# Minibinder variants against a Microbacterium FHA domain-containing protein

The target was an FHA domain-containing protein from Microbacterium.

Target sequence, possibly one domain of the protein: MTIRSLPPAAPVSLGAGARVLAVLTWDDGSRIAVYGPALCGRNPAAEWGLASIPVRDETLSLSRTHFEIGGDAAGAWIADRHSMNGTVLVRDGGRHPLVAGLPTTLRAGDRLELGDRTAVVGIGS

Starting binder sequence: PSPVIRNLARGIATNEEDIAEFRELLANSTDPRLRRILTIQIKRAQDTKDRLEEEKREEEAAAAQ

This is the structural model for those sequences.
Amino acid sequence: MTIRSLPPAAPVSLGAGARVLAVLTWDDGSRIAVYGPALCGRNPAAEWGLASIPVRDETLSLSRTHFEIGGDAAGAWIADRHSMNGTVLVRDGGRHPLVAGLPTTLRAGDRLELGDRTAVVGIGS
Amino acid sequence: PSPVIRNLARGIATNEEDIAEFRELLANSTDPRLRRILTIQIKRAQDTKDRLEEEKREEEAAAAQ
Repeated sequence: MTIRSLPPAAPVSLGAGARVLAVLTWDDGSRIAVYGPALCGRNPAAEWGLASIPVRDETLSLSRTHFEIGGDAAGAWIADRHSMNGTVLVRDGGRHPLVAGLPTTLRAGDRLELGDRTAVVGIGS
Repeated sequence: PSPVIRNLARGIATNEEDIAEFRELLANSTDPRLRRILTIQIKRAQDTKDRLEEEKREEEAAAAQ
């Protein structure tokens, strides 16, 4: 069920699912391309218009639906979905716990900490 | 319902799903370490759910005014 299997149809700047919004490189080395709005977690809820990005959670530290990732004119963004343990964005040496429900614009090199899992954000250009 | 109330309702449902899953695992586990982890995570999910329910109640009351 990874969105990585969806090929780009054509390059467009906005509104198309063909462009890569972000690449999540997880702490186990796996890389997941995000092409459109998606939910990420241990076992994300099925929601219309949102892809699912399941994340292995052997320590039970993630919520089933942990965060949402999407894109807009300003680029890729992330929003915590009221996870039980929160989501932290690490940028430029600073730790920034995300406010649930509040989208935050992602930058290349951002590191996301969720429970015992981490991912580094790549932004396509 | 308003987007705020809908978002709170989604958060409540998500945490309840975690609680249900963890309670099932707890009921079927005899491993003390796993049971301790599950108890902690159930508490965190319950605390989050309770906070969201209070926030939702406040939003519903405000919307009725």

All structures and binding outcomes described here came from computation, and none was measured in an experiment.

1. Q41N left predicted affinity about the same as that of the starting design, which remained the baseline. On the binder's second helix, Gln41 had hydrogen-bonded to target Asn85 and the backbone of target Leu60 while resting against target Met84. Asparagine, one methylene shorter, kept the Leu60 and Met84 contacts but lost the bond to Asn85. That bond therefore appeared dispensable, perhaps because binder Arg44 also offered Asn85 a partner.

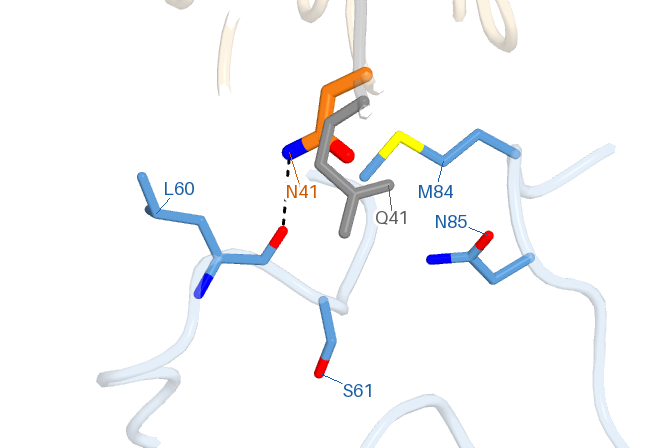
Q41N is shown near target Leu60, Ser61, Met84 and Asn85, with the old side chain in gray, the new one in orange and target residues in blue. Only one of the repeated predictions is pictured each time, with dashes for its possible hydrogen bonds; the text follows the consensus of the predictions, so the two can differ.

2. E17M/L25F/L38D was predicted to destabilize the complex severely and was dropped. In the baseline, Glu17 on the binder's first helix formed a salt bridge with target Arg64, while binder Leu38 packed against target Leu60 and binder Leu25 grazed it. The variant could not be placed reliably on the target, so its contacts were unknown. Removing a salt bridge and putting a carboxylate beside a hydrophobic side chain were both plausible costs, but neither was tested alone.

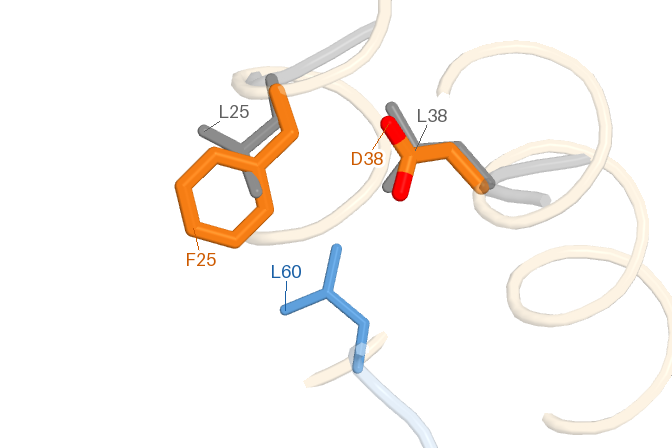
L25F and L38D are shown near target Leu60, with the variant superimposed on the earlier design's pose.

3. E17R was expected to reduce affinity sharply, and the baseline stood. Reversing the charge removed the salt bridge from binder Glu17 to target Arg64, and the new arginine made only glancing contact with target Ala45 and Arg64. The likely explanation was that an attraction had been replaced by two positive charges close together.

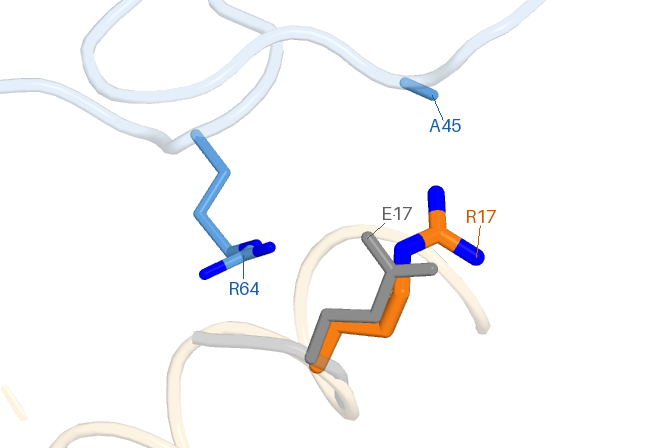
E17R is shown with target Ala45 and Arg64.

4. E21A gave a much poorer predicted binder and was not kept. Binder Glu21, one helical turn beyond Glu17, had formed salt bridges with both Arg42 and Arg64 of the target. Alanine made no lasting contact, which suggested that this position needed a side chain long enough to engage at least one of those arginines.

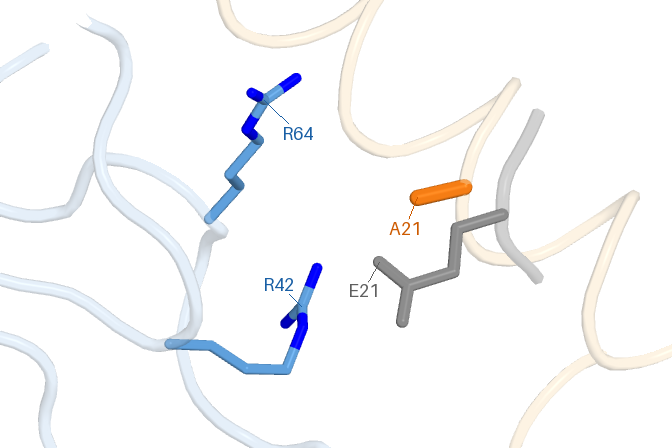
E21A is shown with target Arg42 and Arg64.

5. A9S/Q41N/R44K was predicted to stabilize the complex and became the new baseline. Binder position 9 had no persistent target contact as either alanine or serine. Binder Asn41 again held the target's Leu60 backbone and Met84 without bonding to Asn85, and binder Lys44 preserved the hydrogen bond that arginine had made to target Asn85. Elsewhere, packing was lost between binder Phe22 and target Leu60, and between binder Ala45 and target Met84. These contacts did not explain the gain. Q41N alone had been neutral, pointing to a role for A9S, R44K or the combination.

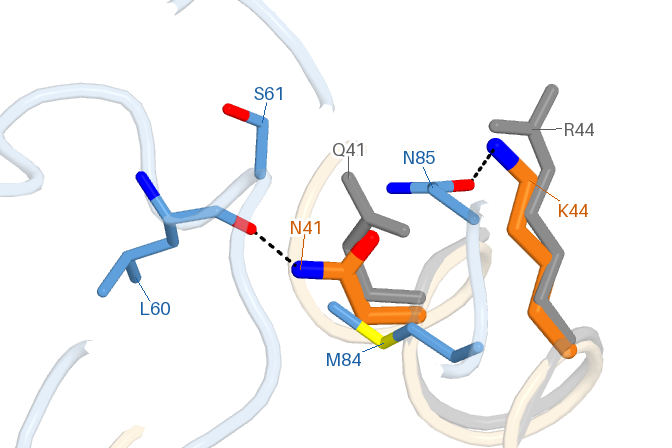
Q41N and R44K are shown with target Leu60, Ser61, Met84 and Asn85.

6. R10D/A45L/L52T was expected to reduce affinity and was set aside. Binder Arg10 had sat near the like-charged target Arg81, whereas aspartate only brushed target His82. Binder Leu45 added packing against target Met84, but Thr52 lost the contact that leucine had made with target His82. The first helix also traded contacts: binder Asn7 gained hydrogen bonds, Thr14 switched from target Thr65 to His82, Asn15 lost its bond to the target's His82 backbone, and Asp18 stopped packing against target Arg64. The losses may have outweighed any relief of charge repulsion.

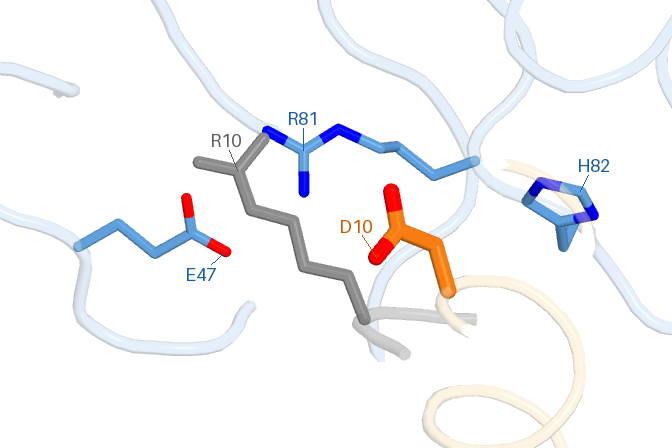
R10D is shown with target Glu47, Arg81 and His82.

7. L8Q/I37W/A45Y was a poorer predicted binder, so the baseline was retained. Binder position 8 made no regular target contact before or after. On the second helix, Trp37 lay against target Leu60 and Tyr45 against target Met84, where the smaller residues had scarcely reached. However, binder Thr14 lost its packing with target Thr65, binder Asp18 its hydrogen bond to target Ser63, and binder Phe22 its packing with target Arg42. Added bulk on one helix may have disturbed the seating of the other.

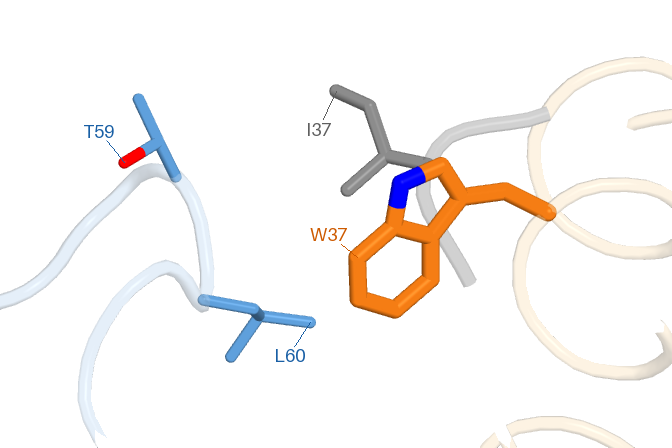
I37W is shown with target Thr59 and Leu60.

8. F22V was predicted to destabilize the complex greatly and was discarded. From the binder's first helix, the Phe22 ring had spanned target Arg42 and Met84, while the short, branched valine only skimmed Arg42. Other contacts fell away too, including those from binder Thr14, Asp18 and Glu21 to target Thr65, Ser63 and Arg64, respectively. New contacts from binder Glu21 to target Asn43 and from binder Leu38 to target Leu60 did not compensate. The ring seemed to fill a space that valine could not, supporting the polar contacts around it.

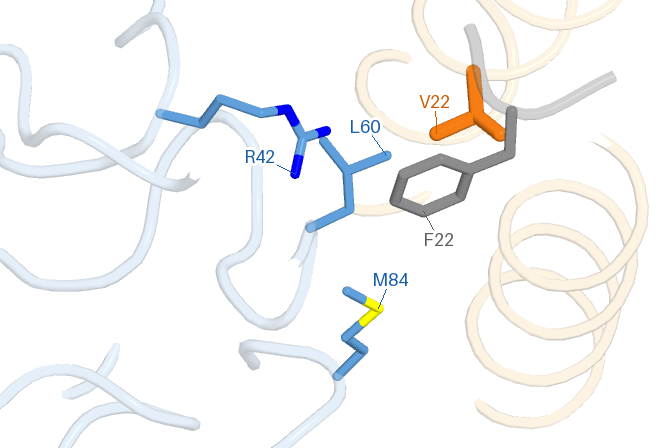
F22V is shown with target Arg42, Leu60 and Met84.

9. G11A/N15H/N41R was expected to reduce affinity substantially and was not carried forward. Binder Ala11 packed against target His82, and binder His15 kept the bond to the His82 backbone while adding packing with target Ser83 and Met84. Binder Arg41 bonded to the target's Thr59 and Leu60 backbone, lay along Leu60 and Ser61, and formed a salt bridge with target Asp116, but left Met84. Meanwhile, binder Asn7 lost its bond to target His82, and binder Asp18 lost its hold on target Ser63. Those losses may have mattered, though with so many gains the contacts did not readily explain the size of the drop.

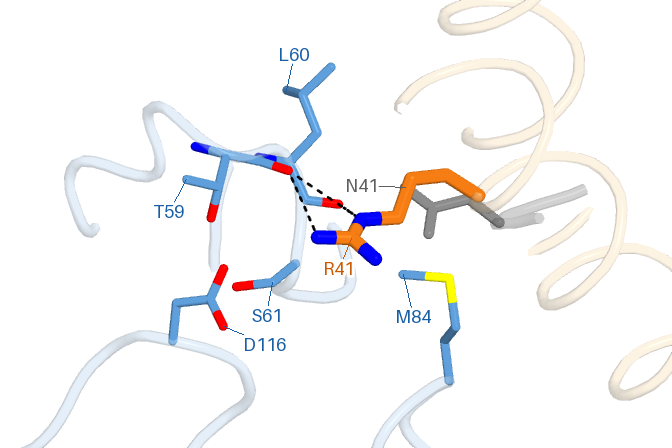
N41R is shown with target Thr59, Leu60, Ser61, Met84 and Asp116.

10. N7S/F22W/N41W produced a far poorer predicted binder, leaving the baseline in place. Binder Ser7 still hydrogen-bonded to target His82, and binder Trp22 still met target Arg42 and Met84. Binder Trp41 retained asparagine's contacts and added packing against target Leu60, while binder Asp18 ceased to pack against target Arg64. Such modest changes accounted poorly for the result. Two tryptophans near target Met84 may have crowded the interface, but no mutation could be singled out.

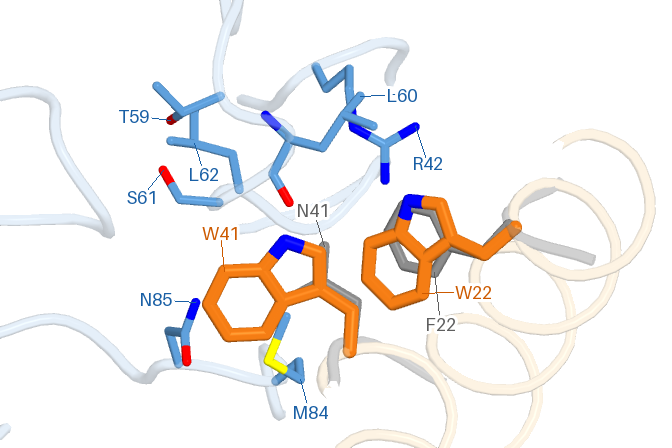
N41W and F22W are shown with target residues including Arg42, Leu60, Met84 and Asn85.

11. E17V/N41T/K44H was predicted to destabilize the complex strongly and was rejected. In this baseline, binder Glu17 was only in light contact with target Arg64, while binder Asn41 and Lys44 hydrogen-bonded to the target's Leu60 backbone and Asn85, respectively. No dependable bound arrangement emerged for the variant, so new contacts could not be assigned. Those bonds may have been lost, and the β-branched valine and threonine may also have suited the helices less well.

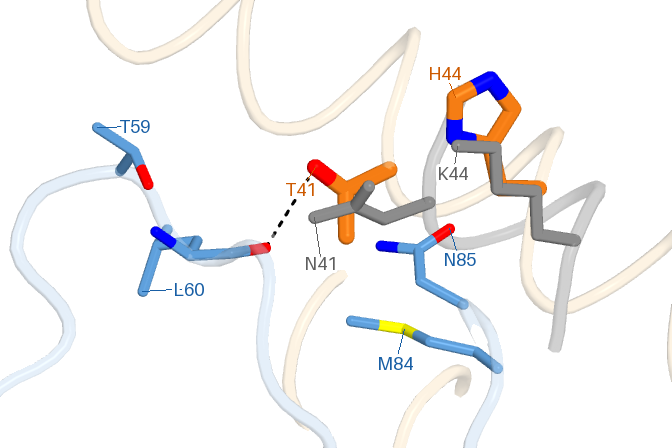
N41T and K44H are shown with target Thr59, Leu60, Met84 and Asn85.

12. R10G/E21Q/K44A was expected to reduce affinity by a wide margin, and the baseline was unchanged. Binder Gly10 removed the like charge near target Arg81 but supplied no contact of its own. Binder Gln21 replaced the salt bridges to target Arg42 and Arg64 with a hydrogen bond to Arg42, and binder Ala44 gave up the bond to target Asn85. Weaker polar contacts on both helices, along with glycine's low helix propensity, could all have contributed.

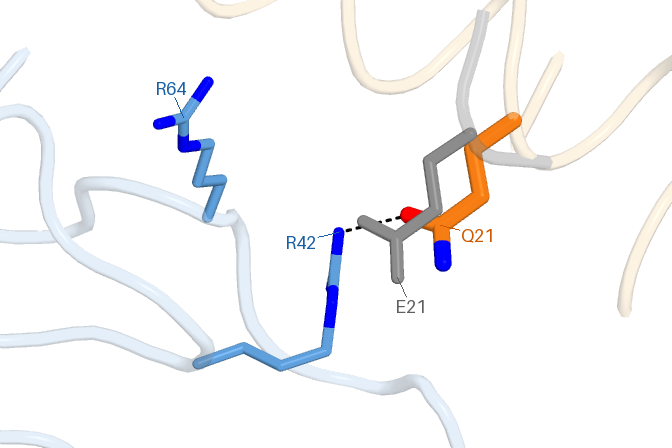
E21Q is shown with target Arg42 and Arg64.

13. E21Y was expected to enhance affinity and was added to the baseline. Binder Tyr21 gave up glutamate's salt bridges with target Arg42 and Arg64 and instead packed against Arg42. Binder Asp18 also lost its hydrogen bond to target Ser63. An aromatic ring can lie against arginine's flat guanidinium group, offering a cation–π interaction at a lower desolvation cost than a carboxylate. That interpretation fitted the earlier results, since neither alanine nor glutamine offered a negative charge or a ring.

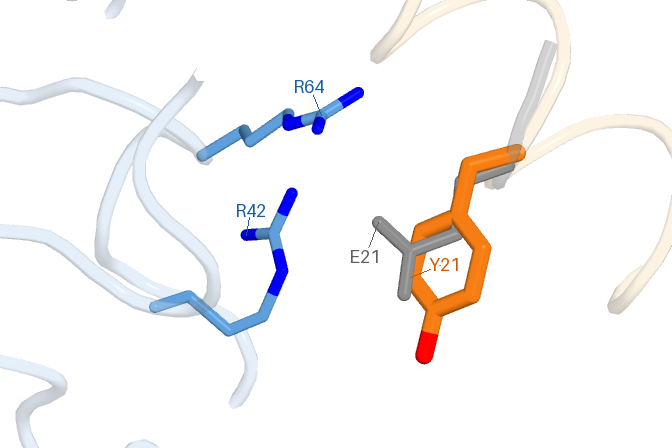
E21Y is shown with target Arg42 and Arg64.

14. L8S/G11S/D18E made a much poorer predicted binder and was not adopted. Binder Glu18 kept aspartate's salt bridge to target Arg42 and its bond to the target's Arg64 backbone. Binder Ser11 engaged the target's Arg81 backbone and His82, which glycine had hardly contacted, while binder Ser8 lost leucine's faint contact with His82. The binder shifted on the target, however, and its Asn7 and Asn15 both lost their hydrogen bonds to target His82. The longer acid at 18 or the added side chain at 11 may have displaced the first helix.

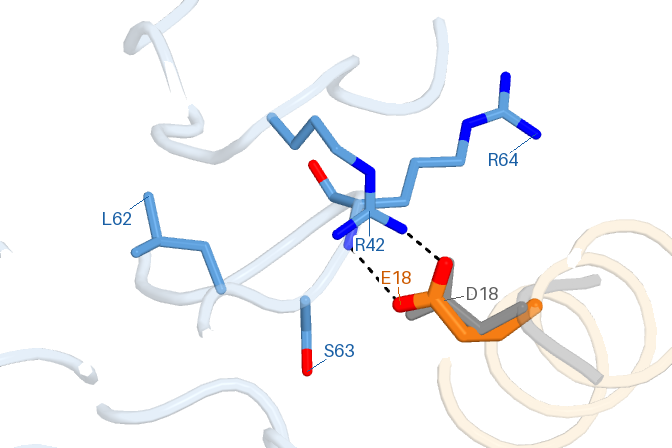
D18E is shown with target Arg42, Leu62, Ser63 and Arg64.

15. V4I/R10F/Y21E was predicted to destabilize the complex, so the baseline held. Binder position 4 stayed out of the interface, and Phe10 removed the like-charge pairing but only grazed target Glu47 and Arg81. Binder Glu21 recovered its salt bridges to target Arg42 and Arg64 in place of tyrosine's packing. The result agreed with a preference for tyrosine at 21, although the other mutations may have played a part.

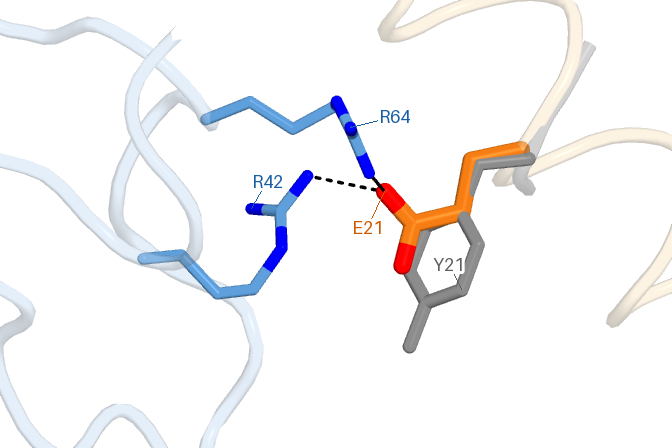
Y21E is shown with target Arg42 and Arg64.

16. L8Y made essentially no difference to predicted affinity and was not retained. Binder Leu8 had been at the fringe of target His82, and tyrosine made no sustained target contact. A salt bridge appeared between binder Arg10 and target Glu47, as did packing between binder Thr48 and target His82, without a net benefit. Position 8 appeared peripheral to the interface.

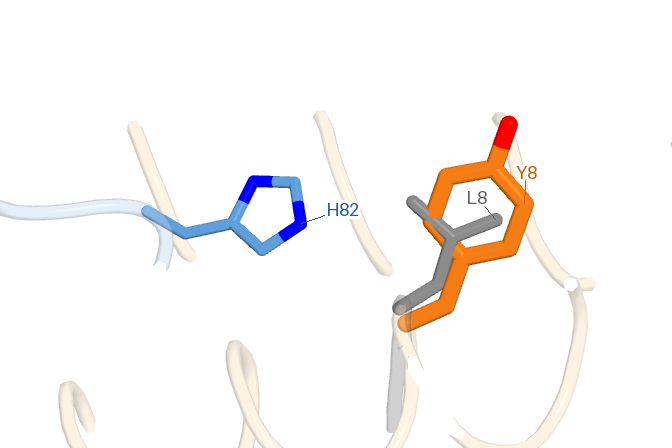
L8Y is shown with target His82.

The best design overall was variant 13, which carried A9S/E21Y/Q41N/R44K. It was a far better predicted binder than the starting design, and its interface was modelled with confidence.

Final binder sequence: PSPVIRNLSRGIATNEEDIAYFRELLANSTDPRLRRILTINIKKAQDTKDRLEEEKREEEAAAAQ

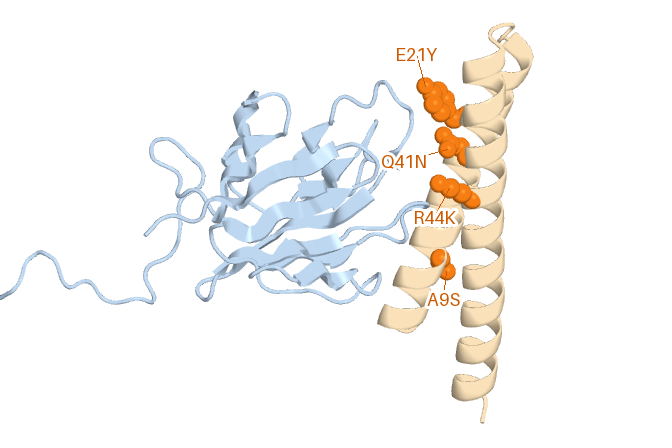
The whole final complex is shown with the target in pale blue, the binder in pale orange and the side chains that differ from the start as orange spheres.

The predictions favored a binder whose first helix met target Arg42 and Arg64 with both acidic and aromatic side chains. Single mutations supported glutamate over arginine at binder position 17, tyrosine over glutamate and glutamate over alanine at 21, and phenylalanine over valine at 22, where the ring contacted target Arg42 and Met84. Binder Asp18 linked target Arg42 to the Arg64 backbone, although the case for this shorter acid rested on a combined variant.

Around that center, the favored design used the small polar Asn7 and Asn15 to hydrogen-bond with target His82, Leu52 to pack against it, and Thr14 to meet target Thr65. On the binder's second helix, an amide at 41 bonded to the target's Leu60 backbone and rested on Met84, while Lys44 donated a hydrogen bond to target Asn85.

The predictions most clearly disfavored arginine at binder position 17 and small side chains at 21 or 22. With less certainty, because the mutations came in groups, they also disfavored an acid at 38, larger residues at 11 and 18, and extra bulk at 22, 37, 41 or 45. New contacts at mutated sites often failed to help when existing ones along the first helix were lost.